# Side-chain changes in a minibinder for a DUF2314 domain

The target is a DUF2314 domain-containing protein from Pseudomonadota.

Target sequence: MSLAELKTDGWELEDGEARHAEAPTTFEIPPAVERNSLQPGQIVKLMFRIALSDANGEESEHTERMWVIVGGRVGTFYVGTLDNDAGCTNEFKAGLKVVFAPRHVIQIWRES

Starting binder sequence: QLFLPNAPYSYARLGPDFDVITLPPDASQAEIDAAEAEFRRLLAARGVPDDVQVHEIEVTRDGRTYTYLIFRRRPR

Predicted structure:
């Protein structure tokens, strides 16, 4: 079980901890204790970096922030399922299995 | 067109199917969430169903990060 890699899988998750470290006042993430103690059924936002090619072979990358339903934890990873269809491509549909680490979590869904 | 005098974002309509709002560069998740909630209220006030799909797209350009919220109206 491994993280998706952009070059081989066409997508990867962006590191939320790294993004926070670069811009701590404008890119906030949940505390590490919360990101490390997720339970099945919780919903988290992850950043999907997706490689796209146009008809001319021109490459681009789009990042889409999407909700993932936490399924379980195996070792240092979580496994979850995508909760919505992506807007930038038809390749990402609700139900897609997603492997992620605590560092990838940028938001935890909270009912208000 | 929608009137947005105090909105923290700009607005554009893309054809019949999409409303797009663009946040200021480097917007926080809290600012993004607030913009989404405000825009949904504006849509509801104009009779648009509140179950509209939204996609949160990030684009980096010239060292700045822009967030687009794309509200997709479903064809019947």
């Amino acid at each position: 079980m491994s993280l998706a890699e952009l070059k081989t899988d066409g997508w990867e998750l962006e590191d939320g901890e790294a993004r926070h470290a670069e811009a701590p006042t404008t890119f906030e993430i949940p505390p590490a204790v919360e990101r490390n103690s997720l339970q099945p059924g919780q919903i988290v936002k992850l950043m999907f970096r997706i490689a796209l090619s146009d008809a001319n072979g021109e490459e681009s990358e789009h990042t889409e922030r999407m909700w993932v339903i936490v399924g379980g934890r195996v070792g240092t990873f979580y496994v979850g399922t995508l909760d919505n269809d992506a807007g930038c491509t038809n390749e990402f549909k609700a139900g897609l299995k997603v492997v992620f680490a605590p560092r990838h979590v940028i938001q935890i869904w909270r009912e208000s | 067109q929608l009137f947005l005098p105090n909105a923290p974002y700009s607005y554009a309509r893309l054809g019949p199917d999409f409303d797009v709002i663009t946040l200021p560069p480097d917007a926080s998740q809290a600012e993004i969430d607030a913009a989404e909630a405000e825009f949904r209220r504006l849509l509801a006030a104009r009779g648009v169903p509140d179950d509209v799909q939204v996609h949160e797209i990030e684009v980096t350009r010239d060292g700045r990060t822009y967030t687009y919220l794309i509200f997709r109206r479903r064809p019947r």

All structures and changes in binding described here are computed predictions, not measurements.

## Step 1: Q29N

Gln29, in the binder's first helix, hydrogen-bonds to target Arg65 and rests against target Gln107. With Q29N, the binder likely ranks above the starting sequence, and this variant becomes the working design.

Asn29 keeps the bond to Arg65 and engages a target loop, forming a backbone-to-backbone hydrogen bond with Thr26, packing on Phe27 and bonding to the backbone of Glu28. Elsewhere, binder Val59 meets target His62, while binder Asp33 loses its bond to target Gln107. An amide one carbon shorter may let the helix settle closer to the loop.

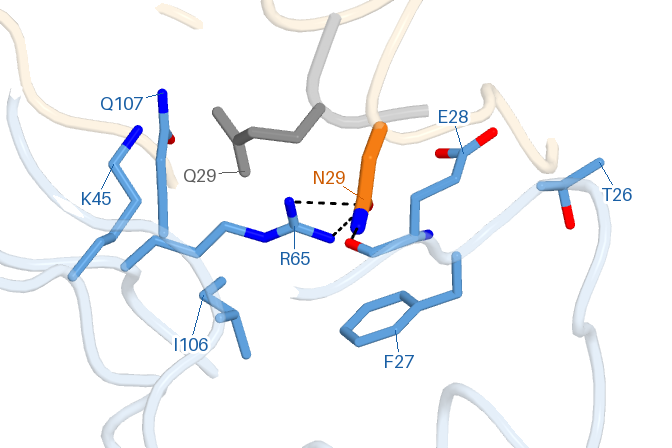
Q29N near target Thr26, Phe27, Glu28 and Arg65, with the old side chain gray, the new one orange and target residues blue. Here and below, any dashes link polar atoms that lie close in one sampled model; the text follows the consensus of the predictions, so the two can differ.

## Step 2: N29R

N29R puts a long, positively charged side chain where binder Asn29 touches target Arg65 and the Thr26–Glu28 loop. Predicted binding weakens sharply, and Asn29 stays.

The variant has no reliable placement on the target, so its contacts are unknown. Arginine plausibly crowds the site and brings a like charge up to Arg65.

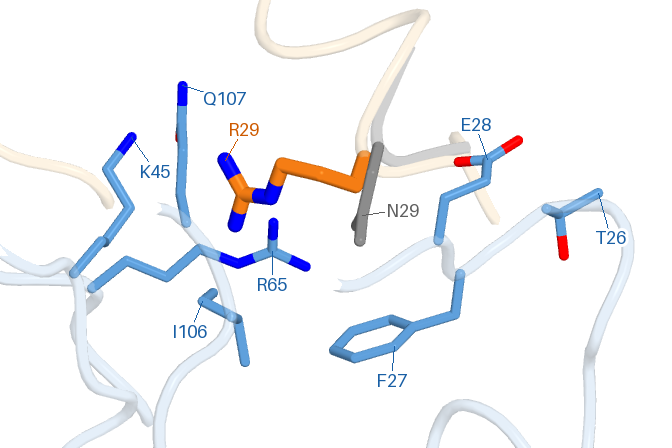
N29R overlaid on the earlier pose, near target Phe27, Glu28, Arg65 and Gln107.

## Step 3: N29Y

N29Y tries an aromatic ring in place of the same binder amide, beside target Phe27 and Arg65. For this variant, the interface is predicted to bind far worse, and the change is dropped.

Again no dependable complex emerges. Tyrosine is uncharged, so repulsion cannot explain both substitutions. Bulk is the likelier common cause, consistent with asparagine also being preferred to glutamine.

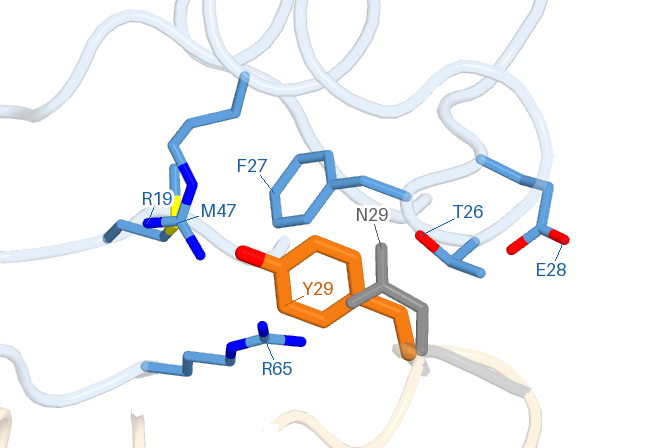
N29Y superimposed on the earlier pose, with target Arg19, Phe27, Met47 and Arg65.

## Step 4: N29L, D33S, H55Y and E56W

In the binder's helix, Asn29 contacts the target's Thr26–Glu28 loop, while Asp33 only grazes target Lys45 and Gln107. On the binder's third strand, His55 bonds to the backbone of target Asp85 and Gly87, and Glu56 forms a salt bridge with target Lys45 and pairs backbones with target Arg65. With N29L, D33S, H55Y and E56W, the binder likely ranks far below the working design, which is retained.

The binding arrangement becomes uncertain. Losing several polar contacts while adding bulk could account for this, but no single change can be blamed.

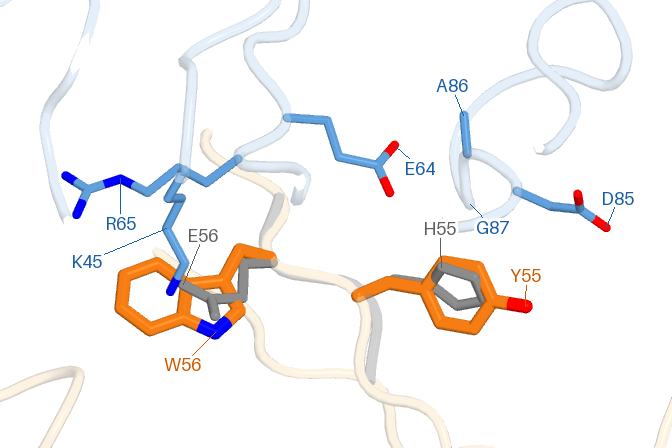
H55Y and E56W placed on the earlier pose, near target Lys45, Arg65, Asp85 and Gly87.

## Step 5: I57E

Ile57, on the binder's third strand, packs against target Glu64 and Cys88. With I57E, binding is predicted to improve, and the change is carried forward.

Glu57 hydrogen-bonds to target His62 and lies against it. The binder's helix also changes partners: Asn29 leaves target Thr26 and Phe27 for target Gln107 and the backbone of Ile106, and binder Asp26 replaces binder Ser28 against Thr26. A carboxylate suits a histidine neighbor, though the gain may owe as much to this wider adjustment.

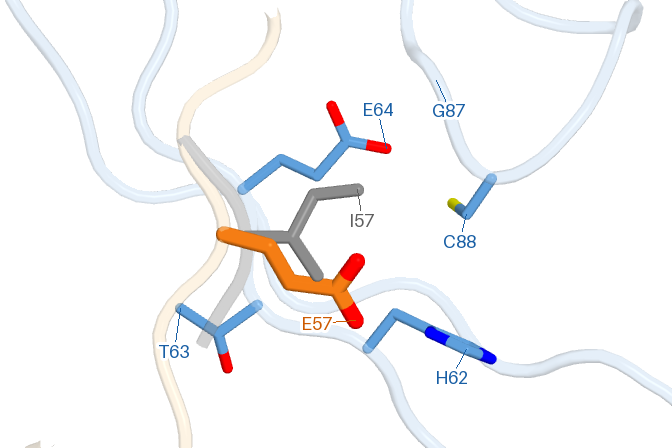
I57E beside target His62, Glu64 and Cys88.

## Step 6: N29L, E56L, E57D and E58F

Binder Asn29 now touches target Glu28, Ile106 and Gln107, and binder Glu57 bonds to target His62. On either side of Glu57, binder Glu56 forms salt bridges with target Lys45 and Arg65, and binder Glu58 with target Arg19 and Arg65. For the variant with N29L, E56L, E57D and E58F, the modelled interface binds much worse, so none is kept.

No convincing placement is found. Removing two acids at once probably leaves the target's basic patch short of partners, although the other two changes may contribute.

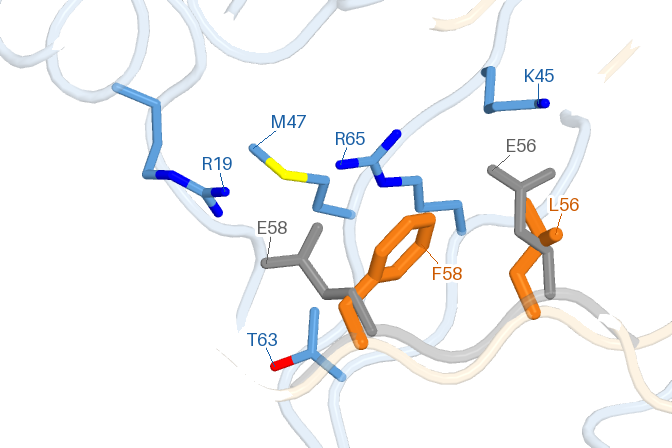
E58F and E56L laid over the earlier pose, among target Arg19, Lys45, Met47 and Arg65.

## Step 7: N29M, E57L, E58P and R76I

Three of these changes affect binder residues in contact with the target: Asn29 at Ile106, Glu57 at His62, and Glu58, which has salt bridges and pairs backbones with Thr63. The binder's terminal Arg76 has no lasting contact. With N29M, E57L, E58P and R76I, the binder likely ranks well below the working design, and the set is discarded.

The complex is too uncertain to read. Proline is one suspect, since it lacks the backbone NH used in strand pairing and could disturb the link to Thr63.

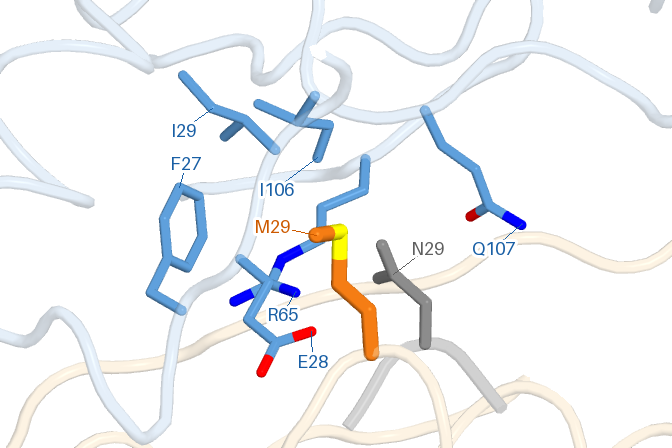
N29M near target Phe27, Glu28, Ile106 and Gln107.

## Step 8: E57I, E58Y, T65D and T67D

Binder Glu57 bonds to target His62. Binder Glu58 forms salt bridges with target Arg19 and Arg65 but also lies near the like charge of target Glu14. On the binder's fourth strand, Thr65 brushes both arginines and Thr67 brushes Arg65. With E57I, E58Y, T65D and T67D, computed binding improves, and all four enter the working design.

The restored Ile57 packs on target Glu64. Tyr58 keeps the backbone pairing with target Thr63, hydrogen-bonds to Glu14 and packs against target Glu14, Met47, Thr63, Glu64 and Arg65. Asp65 forms salt bridges with both arginines and touches target Phe27, Asp67 pairs with Arg65, and binder Thr60 comes to rest on Arg19.

The likely logic is a division of labor: the ring covers more surface and replaces a repulsion with a hydrogen bond, while the neighboring strand takes over the charge pairing. The credit belongs to the combination.

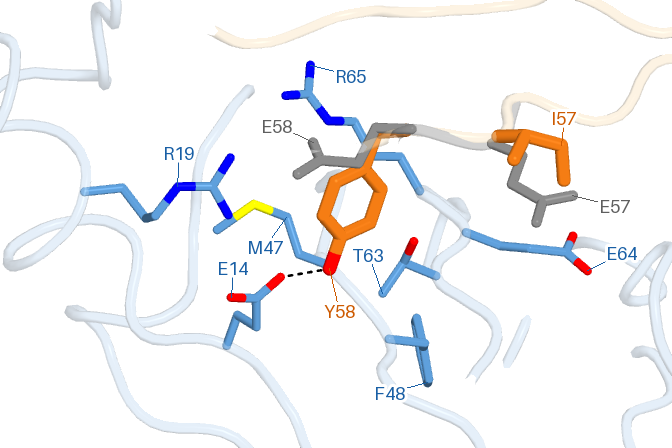
E58Y and E57I among target Glu14, Met47, Thr63, Glu64 and Arg65.

## Step 9: N29S, D33L, I57V and D67E

Binder Asn29 bonds to the backbone of target Ile106, and binder Asp33 to target Gln107. Binder Ile57 packs on target Glu64, and binder Asp67 pairs with target Arg65. For the variant with N29S, D33L, I57V and D67E, the interface is expected to bind far worse, and the working design stands.

The binder no longer has a well-defined position. Three of the changes look conservative, but small shifts in reach may add up, and leucine cannot supply Asp33's side-chain hydrogen bond.

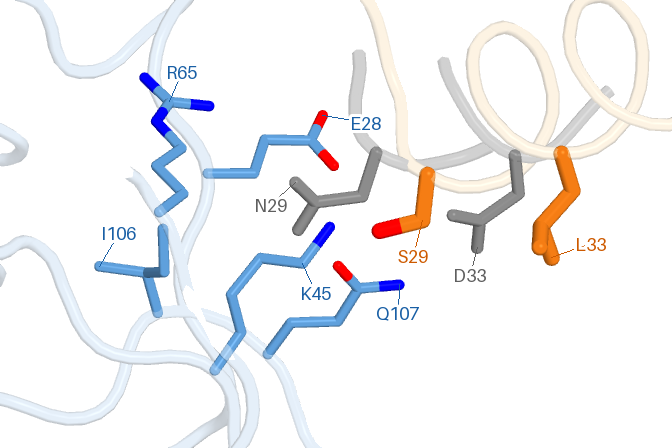
N29S and D33L overlaid on the earlier pose, near target Lys45, Ile106 and Gln107.

## Step 10: D26A, E56P, I57S and D65N

Asp26, in a binder loop, packs on target Thr26. Binder Glu56 and Ile57 lie along target Arg65 and Glu64, with Glu56 also reaching target Lys45, and binder Asp65 pairs with both target Arg19 and Arg65. With D26A, E56P, I57S and D65N, the binder likely ranks far beneath the working design, so these changes are set aside.

No trustworthy contacts can be assigned. Proline at 56 would remove a charge and could disrupt backbone pairing with Arg65, though its effect is not isolated.

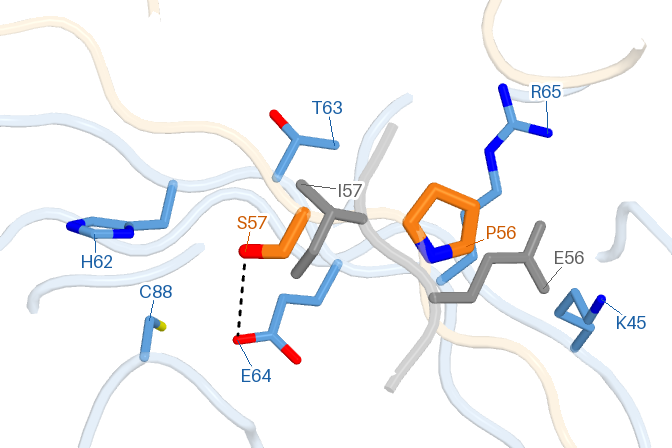
E56P and I57S near target Lys45, Glu64, Arg65 and Cys88.

## Step 11: E56Q, V59Q, D65Y and D67N

Binder Glu56, Asp65 and Asp67 supply the salt bridges to target Lys45, Arg19 and Arg65, while binder Val59 has no persistent contact. With E56Q, V59Q, D65Y and D67N, predicted binding falls steeply, and none is adopted.

The docking of this variant is unresolved. Amides preserve the approximate shape of acids without their charge, and neutralizing three acids together probably costs much of the attraction to the basic patch.

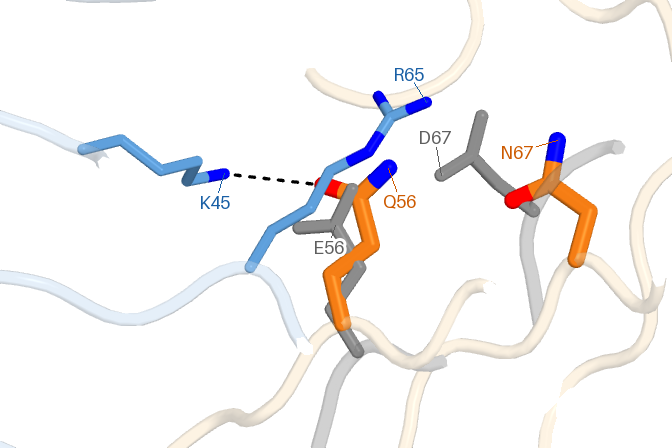
E56Q and D67N beside target Lys45 and Arg65.

## Step 12: D65L

Binder Asp65 forms salt bridges with target Arg19 and Arg65 and packs on target Phe27. For the D65L variant, the interface is predicted to bind better, and it becomes the working design.

Leu65 keeps only the contact with Phe27, and binder Thr60 stops packing on Arg19. A hydrocarbon side chain may suit the aromatic ring better, and exposed salt bridges often repay little of the cost of shedding water. Since binder Asp67 remains to partner Arg65, the charge at binder position 65 appears dispensable.

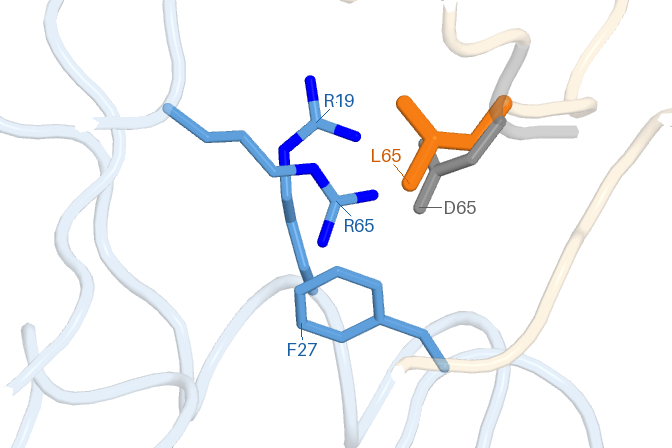
D65L with target Arg19, Phe27 and Arg65.

## Step 13: D33E, I57F, T60I and D67L

Binder Asp33 and Thr60 hydrogen-bond to target Gln107 and Arg19, respectively. Binder Ile57 rests on target Glu64, and binder Asp67 pairs with target Arg65. With D33E, I57F, T60I and D67L, the binder likely ranks much lower than the working design, which is left unchanged.

The prediction settles on no credible arrangement. The set removes a hydroxyl and the fourth strand's remaining salt bridge, which may leave both arginines poorly matched.

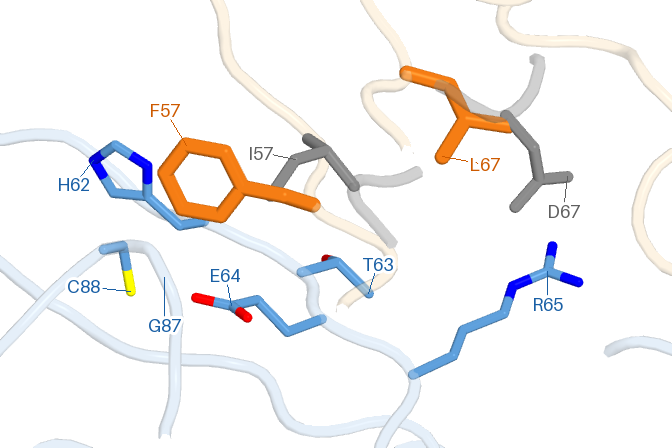
I57F and D67L near target His62, Glu64, Arg65 and Cys88.

## Step 14: F71W

Phe71, on the binder's fourth strand, makes no consistent contact with the target. With F71W, predicted binding holds steady, and Phe71 is retained.

Trp71 also stays clear of the target, which probably explains the indifference. Binder Gln53 gains contacts with target Asn84 and Asp85, including a hydrogen bond to the latter's backbone, without an evident benefit.

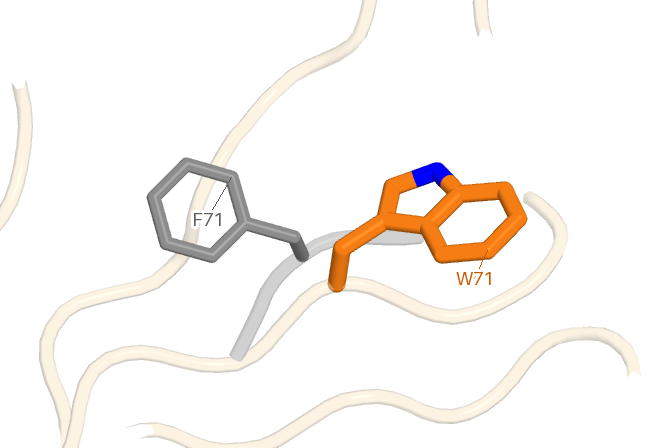
F71W, with no target residue close enough to be drawn.

## Step 15: D67E

D67E adds one carbon to the binder acid that forms a salt bridge with target Arg65. For this variant, the computed interface binds far worse, so Asp67 stays.

Glu67 keeps the salt bridge and even packs against Arg65, while binder Asn29 loses its packing on target Glu28. These contacts do not explain so large a drop. The longer side chain may shift the binder unfavorably, and it could also have contributed in step 9.

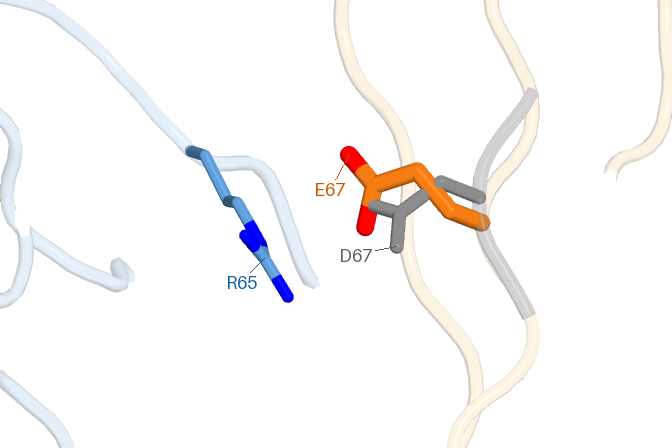
D67E beside target Arg65.

## Step 16: N29G, D33N, E56R and R72L

Binder Asn29 touches target Glu28, Ile106 and Gln107, and binder Asp33 bonds to that glutamine. Binder Glu56 pairs with target Lys45, while binder Arg72 only skims target Gly87. With N29G, D33N, E56R and R72L, the binder likely ranks far below the working design, and the changes are rejected.

No clear binding mode remains. Arginine at 56 would face the positive charges of target Lys45 and Arg65, and glycine may loosen the helix, but their shares cannot be separated.

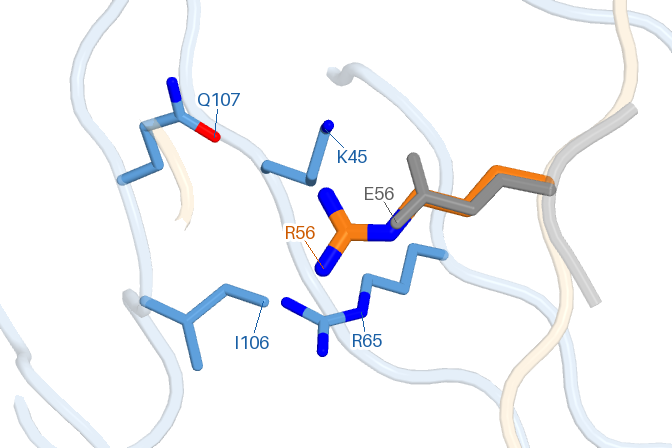
E56R superimposed on the earlier pose, near target Lys45, Arg65 and Gln107.

## Step 17: D33S, E56K, Y58F and T60M

Binder Asp33, Tyr58 and Thr60 hydrogen-bond to target Gln107, Glu14 and Arg19, respectively, and binder Glu56 pairs with target Lys45. With D33S, E56K, Y58F and T60M, binding is predicted to weaken greatly, and the working design is kept.

This complex, too, is poorly defined. The set reverses the charge facing Lys45 and removes the hydroxyls at 58 and 60. Any of these could matter, so the value of the tyrosine hydroxyl alone remains open.

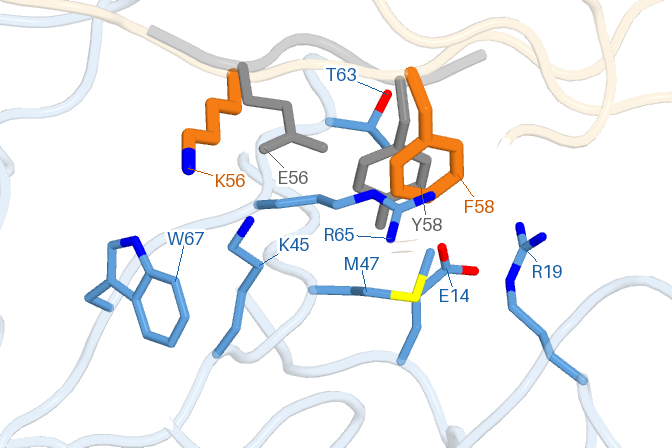
Y58F and E56K placed on the earlier pose, among target Glu14, Lys45, Met47 and Arg65.

## What the target wants from a binder

The best design overall comes from step 12 and differs from the start by Q29N, E58Y, T65L and T67D. It is predicted to bind far better, with a confidently modelled interface.

Final binder sequence: QLFLPNAPYSYARLGPDFDVITLPPDASNAEIDAAEAEFRRLLAARGVPDDVQVHEIYVTRDGRLYDYLIFRRRPR

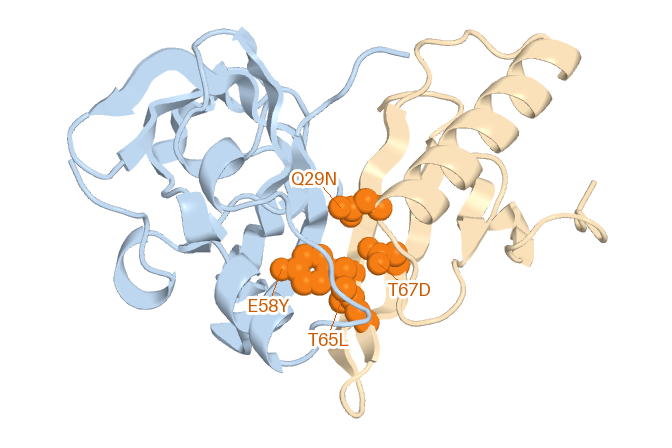
The final complex, with the target pale blue, the binder pale orange and side chains that differ from the start as orange spheres.

The predictions favor a binder strand that pairs backbones with target Thr63 and Arg65 through positions 58 and 56. On this strand they favor an acid at 56 for target Lys45 and tyrosine at 58 for target Glu14 and Met47, although neither is tested alone. Position 57 accepts isoleucine or glutamate, depending on context. Binder His55, Thr60 and Asp33 add hydrogen bonds to the target's Asp85–Gly87 loop, Arg19 and Gln107, respectively.

Single changes give the firmest preferences: a compact asparagine at binder position 29, leucine over aspartate at 65 against target Phe27, and aspartate over glutamate at 67 against target Arg65. The predictions disfavor bulk at 29 and, less certainly because the changes come in groups, proline in the pairing strand, a positive charge at 56 and the loss of several acids facing the target's basic patch.